Substitutions in a minibinder against a DUF305 domain

Target, a DUF305 domain-containing protein from Spirosomataceae: MMKMTFKILTMTILTGLATACSDDNENKIQVQPHDQNQMMAIMHDMMDDMSDMKMTQDPDIDYAMMMKMHHTGAIEMAKLELTSGTDNEMKTMAQSIIDGQNKEIEQMDAFLAKNTPATMNMEFHMQMMEGMERMGKQADLQIINGNTDQDFATLMIGHPQSATEMAQMQVKARR

Starting binder, 64 residues: MINEDDPMLVFIDNAIKDSGKMLSWLIKFVNKQKGSDYLFKRLDNAIKQPEKVEEDFEELVKEQ

Modelled complex:
Amino acid sequence: MMKMTFKILTMTILTGLATACSDDNENKIQVQPHDQNQMMAIMHDMMDDMSDMKMTQDPDIDYAMMMKMHHTGAIEMAKLELTSGTDNEMKTMAQSIIDGQNKEIEQMDAFLAKNTPATMNMEFHMQMMEGMERMGKQADLQIINGNTDQDFATLMIGHPQSATEMAQMQVKARR
Amino acid sequence: MINEDDPMLVFIDNAIKDSGKMLSWLIKFVNKQKGSDYLFKRLDNAIKQPEKVEEDFEELVKEQ
């Protein structure tokens, strides 16, 4: 397996981020420890929930279950943005996430209520586990500064990336 | 044309569309920040995958 490749890539990314924090006015990036940041706490809770889920290896069941937890994390971050954020674009995105993704969770719940695991796809299972690990590592590499709008944006860039990765895994599983 | 009798196709389509919308708002926000080259580079990379996934999904739908 390619564990050594992941280590090398992770080290390269960290070096570049430290240089960006040189300006000390309100527009510059400040560093906040991840364990003191509310957005990061929501992200970590989501990652823990997804990691703790017992996957069935049925791609349809597992996709719906994983995407529900992924949506729940985005909704919780969006609620914090609405409460504490000040940027109009970020608050508009947050409201859109809440309205749309709650409805999508209802749809996935209806699917899960009618369906039980029926197939087994080991490749999908392994790809999903690798994708969850990649999402968590990328989140843990981010610089978080305690500004709600900026921390929301910083962490939310990775959210559509992991969502489209999961969607791609499902497209592949269906071919 | 999405077959709504197969909810998984709807869920895939939702993920692609939701991702595009989120990336659009994120681009607007980061552009206002000026000097966030790192975040801009992350966004530039992030917008490539929804396009690829949409292409593969369109092919899957044609095979239905």

The site is mostly helical. The binder's first helix runs from the target's Tyr63 and Phe111, past Pro160, to Met90 and Met93. Its second follows the target's Ile157, Thr164 and Val171. Structures and outcomes are all predictions, untested by experiment. Each mutant is built on the current lead, initially the starting binder, and compared with it.

1. With M8W and D18E, the modelled interaction gets much weaker. The binder's Met8 lies among the target's Asp60, Tyr63, Phe111, Gln170 and Arg174. Tryptophan keeps only the two aromatic partners, adds the target's Ala64 and Met108, and the pose shifts, suggesting that the rigid ring fits poorly. The binder's Glu18 only grazes the target's Glu104. Neither substitution is kept.

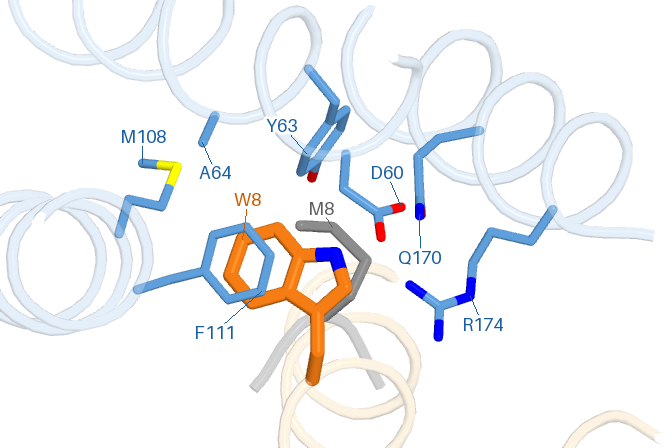
M8W beside target Tyr63, Met108, Phe111 and Arg174, with the old side chain gray, the new one orange and target residues blue. In every panel, a dashed line is a polar contact in that particular model; a bond that most other predictions lack is treated as absent in the text.

2. F11I with F29H makes a far poorer predicted binder. The binder's Ile11 retains the contacts with target Tyr63, Gln107, Met108 and Phe111. Its His29, however, leaves the pocket around target Met90 and Ala153 to hydrogen-bond with Glu89. Lost hydrophobic packing is the likelier cause, though the pairing prevents certainty.

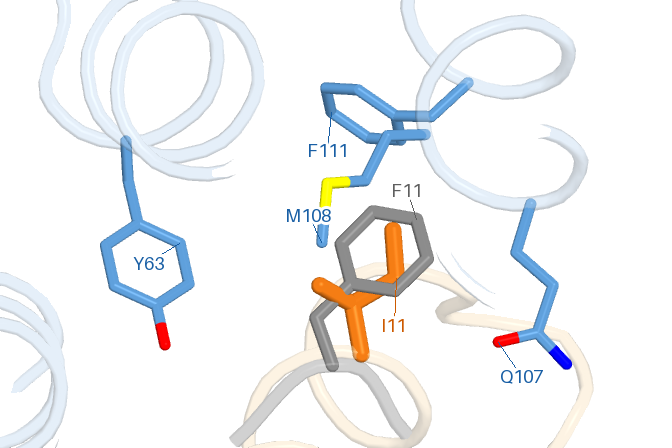
F11I among target Tyr63, Gln107, Met108 and Phe111.

3. A46N and Q49I leave computed binding about level. In the second helix, Asn46 loses alanine's contact with target Gln161, while Ile49 packs against target Thr164 without glutamine's hydrogen bond. New hydrogen bonds from the binder's Ser19 and Tyr38 to the target backbone may compensate.

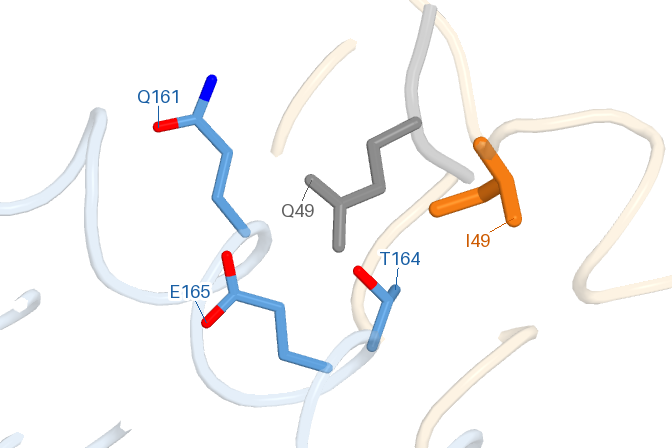
Q49I near target Gln161, Thr164 and Glu165.

4. The modelled interface improves with Q33I and E51K, and this mutant becomes the current lead. In the binder's loop, Ile33 replaces a hydrogen bond to target Gln150 with packing against it, plausibly because glutamine also offers nonpolar surface. Binder position 51 has no steady target contact before or after, but a contribution from its charge reversal cannot be excluded.

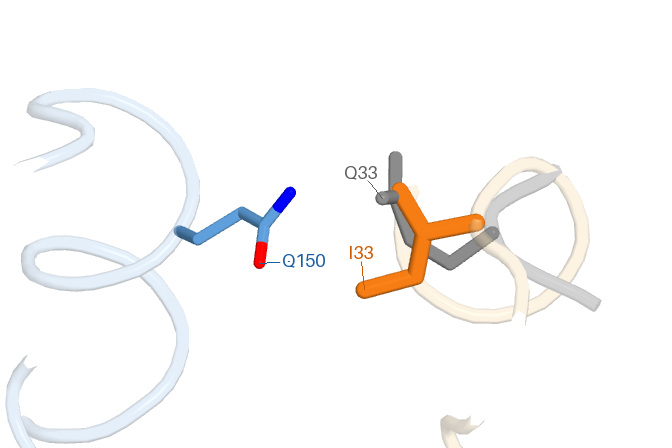
Q33I beside target Gln150.

5. E4M with P7L scarcely changes the modelled interaction. The binder's Leu7 rests on target Phe111 as proline did, so either nonpolar side chain seems to serve. Binder position 4 makes no lasting contact. The current lead stands.

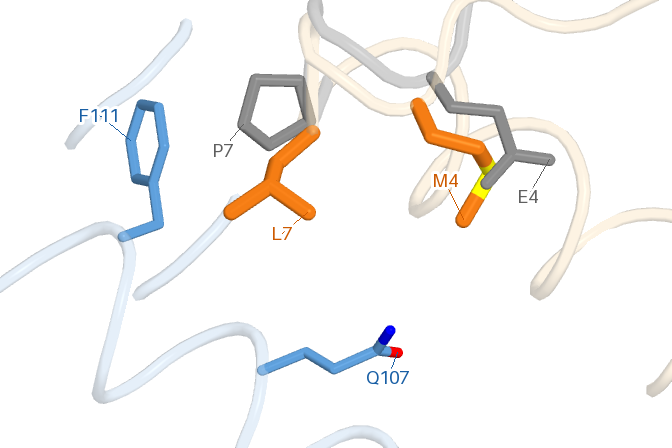
P7L and E4M, with target Gln107 and Phe111.

6. Computed binding also holds steady when E4M accompanies L39F. In the second helix, Phe39 covers the same target residues as leucine, Thr154 and Ile157. There appears to be room for the ring, but it finds no new partner.

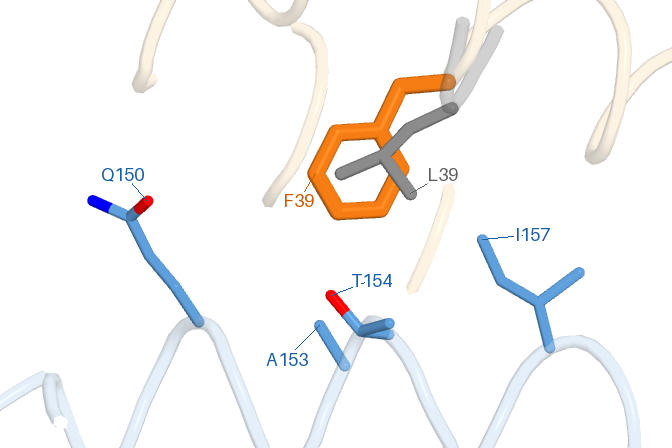
L39F near target Gln150, Ala153, Thr154 and Ile157.

7. N14E and K32E give a comparable predicted binder. The binder's Glu14 preserves a hydrogen bond to target Gln107 but brings negative charge near Glu104. Its Glu32 exchanges a salt bridge with target Asp87 for like charge near Asp87 and Glu89. The contacts do not explain why this costs so little.

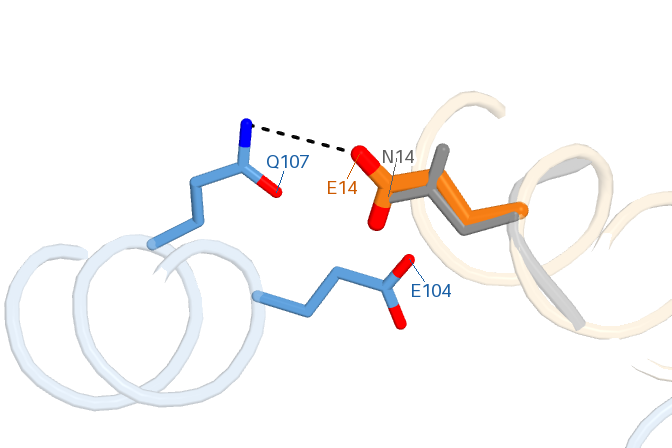
N14E beside target Glu104 and Gln107.

8. With K32N and F57I, computed binding goes down. The binder's Asn32 loses the salt bridge to target Asp87, and its Ile57 hardly reaches target Val171, against which phenylalanine packed. Since mutant 7 tolerates losing that bridge, the shorter reach at position 57 is the stronger suspect.

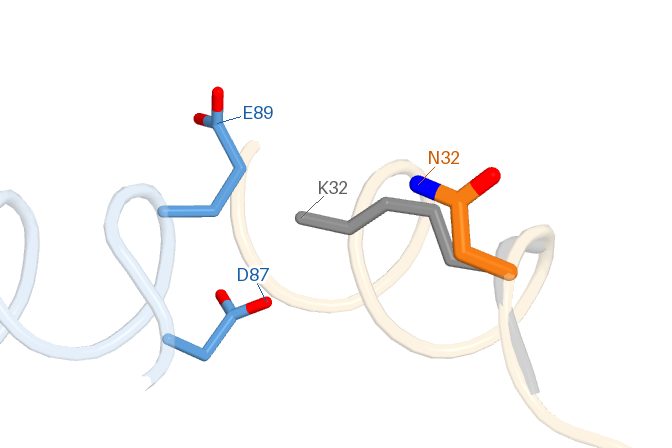
K32N with target Asp87 and Glu89.

9. The modelled interface deteriorates sharply with L43F and F57M. The binder's Phe43 still meets target Ile157, whereas its Met57 only brushes target Val171. This again suggests that position 57 needs a broad ring, although extra bulk at 43 may share responsibility.

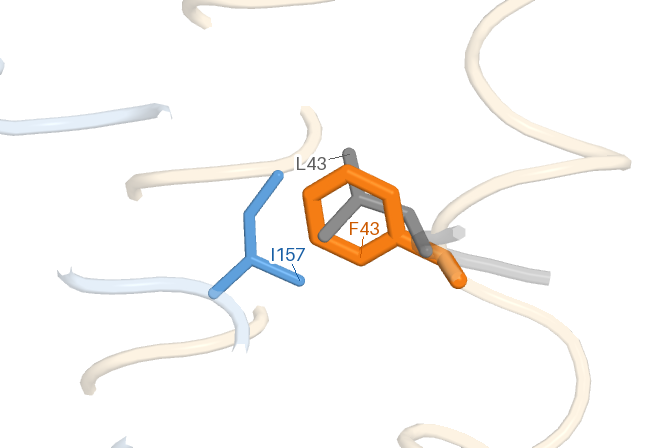
L43F against target Ile157.

10. M8I with R42M makes little difference to predicted binding. The binder's Ile8 keeps methionine's partners except target Tyr63, which the binder's Ile12 picks up. Its Met42 still packs against target Gln142 and Ile157 without arginine's hydrogen bonds, so those bonds appear dispensable here.

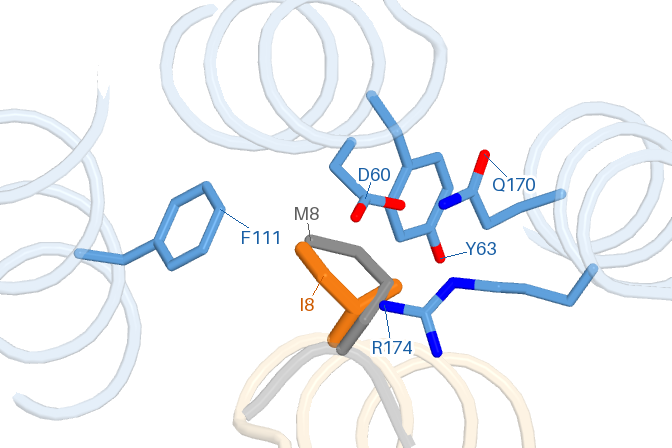
M8I among target Asp60, Tyr63, Phe111, Gln170 and Arg174.

11. The modelled interaction is essentially unchanged by N14G and W25Y. The binder's Gly14 gives up the hydrogen bond to target Gln107 and most contact with Glu104. Its Tyr25 loses target Ser96 but still covers Thr92 and Met93, suggesting that a single ring suffices.

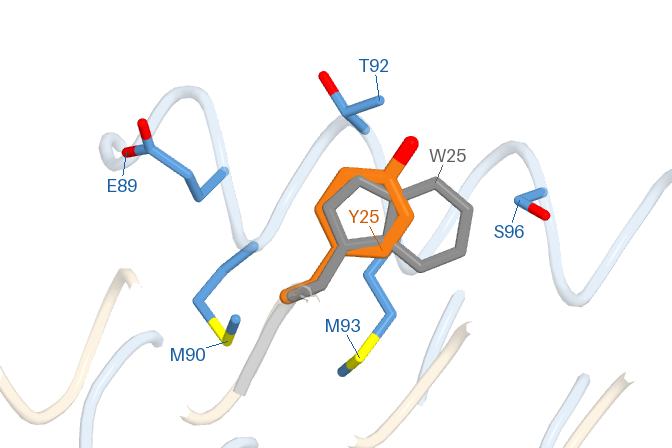
W25Y near target Thr92, Met93 and Ser96.

12. K21G and K32I yield a poorer predicted binder. The binder's Gly21 loses a marginal contact with target Ser96, and its Ile32 cannot bridge to target Asp87. Nearby, the binder's Trp25 and Leu26 shed some packing. Glycine may loosen the first helix, though its effect is not isolated.

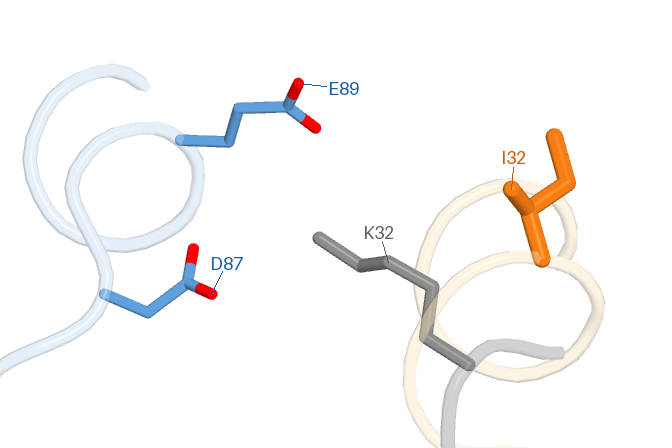
K32I with target Asp87 and Glu89.

13. Under W25I and L43F, the modelled interaction gets weaker. The binder's Ile25 keeps target Met93 and touches Glu89 but loses Thr92 and Ser96, perhaps because a branched chain covers less surface than a ring. Its Phe43 again retains target Ile157, yet features in a second setback, so either substitution could be responsible.

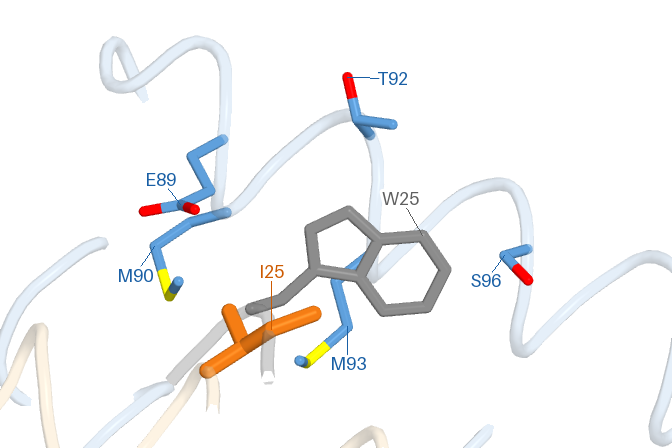
W25I near target Glu89, Thr92, Met93 and Ser96.

14. I33E with K34I leaves the modelled interface about as good as before. The binder's Glu33 stops packing against target Gln150 and sits near the like-charged Asp87, but its Ile34 takes over the Gln150 contact. Either loop position may be able to supply this packing.

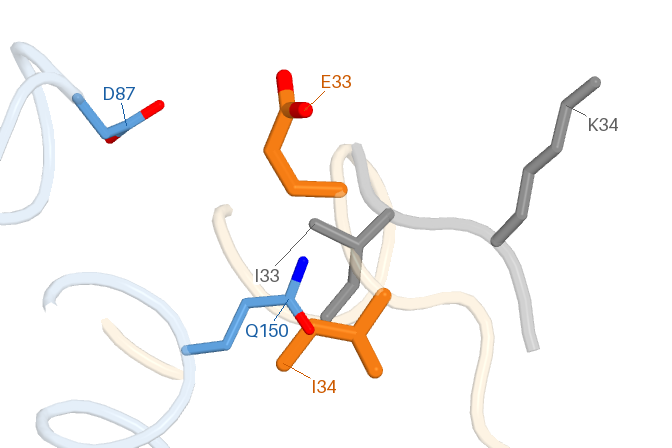
I33E and K34I with target Asp87 and Gln150.

15. Predicted binding barely moves with K21Y and E63Y. The binder's Tyr21 packs against and hydrogen-bonds to target Ser96, but its Trp25 loses that same partner, so the changes may cancel. At the binder's C-terminal end, Tyr63 loses glutamate's faint contact with target Arg175.

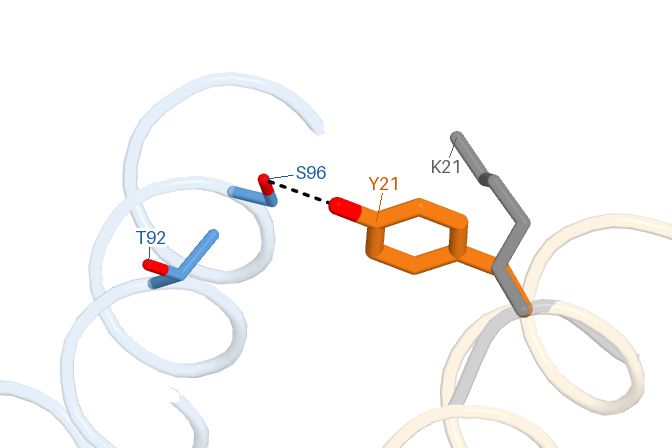
K21Y beside target Thr92 and Ser96.

16. Computed binding goes down with L39M and R42F. The binder's Met39 keeps leucine's partners and adds target Ala153. Its Phe42 retains target Gln142 but loses arginine's hydrogen bonds and the packing against Ile157. Methionine preserves that packing in mutant 10, so a flexible chain probably suits position 42 better than a ring.

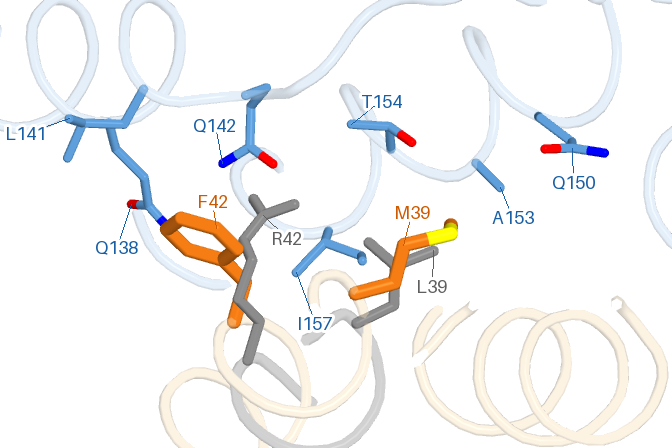
R42F and L39M near target Gln142, Ala153, Thr154 and Ile157.

17. D18K and F29Q make the modelled interaction far weaker. The binder's Lys18 turns a like-charge pairing with target Glu104 into a salt bridge, but its Gln29 keeps only target Met90, losing Asp87, Asp149, Gln150 and Ala153. As in mutant 2, vacating this pocket is the probable cause, and the new bridge does not make up the loss.

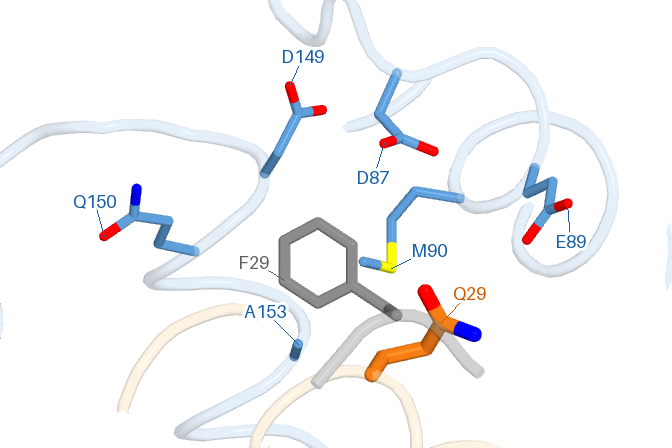
F29Q near target Asp87, Met90, Asp149, Gln150 and Ala153.

18. W25F with P50L is a better predicted binder and becomes the current lead. The binder's Phe25 covers target Thr92 and Met93 while giving up Ser96. Its Leu50 packs against target Thr164 as proline did, and its Gln49 gains a hydrogen bond to the backbone of target Gln161. Removing proline may relax the second helix, but neither substitution can be credited alone.

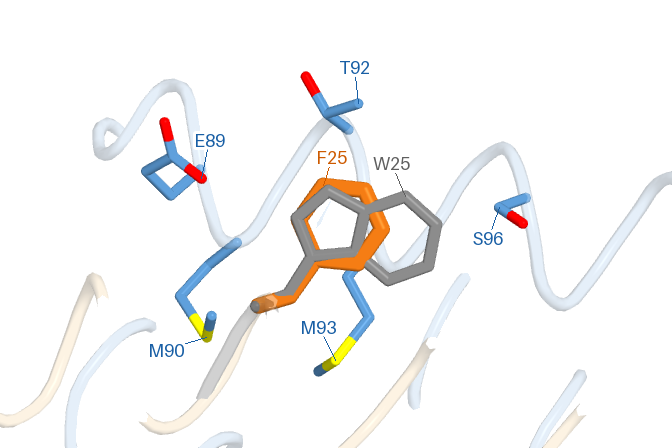
W25F near target Thr92, Met93 and Ser96.

Mutant 18 is the best design overall. It carries W25F, Q33I, P50L and E51K, and its confidently modelled interface improves on that of the starting binder.

Final binder: MINEDDPMLVFIDNAIKDSGKMLSFLIKFVNKIKGSDYLFKRLDNAIKQLKKVEEDFEELVKEQ

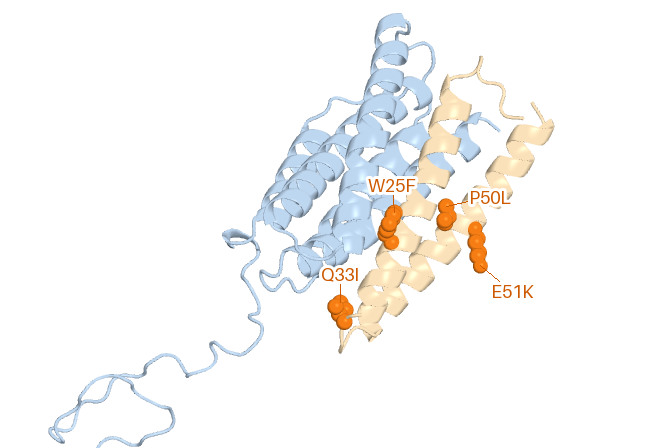
The final complex, with the target pale blue, the binder pale orange and side chains that differ from the start as orange spheres.

The predictions favor nonpolar packing along both helices, though paired substitutions make each preference an inference. The clearest is for binder Phe29 in the pocket around target Met90 and Ala153, followed by Phe57 against target Val171. Binder position 25 suits an aromatic ring over target Thr92 and Met93, and position 8 a medium-sized nonpolar chain near target Phe111. Around target Ile157, the models favor leucine at binder position 43 and a long, flexible chain at 42. Isoleucine at 33 and leucine at 50 accompany the gains. The binder's Met22 and Leu26 also pack extensively but are never varied.

The predictions disfavor polar residues at binder position 29, tryptophan at 8, phenylalanine at 42 or 43, isoleucine at 25 and loss of the ring at 57. Lysine remains the cautious choice at 32, although glutamate is tolerated. Individual hydrogen bonds and salt bridges appear to matter less to predicted binding than side chains that fit the target's hydrophobic patches.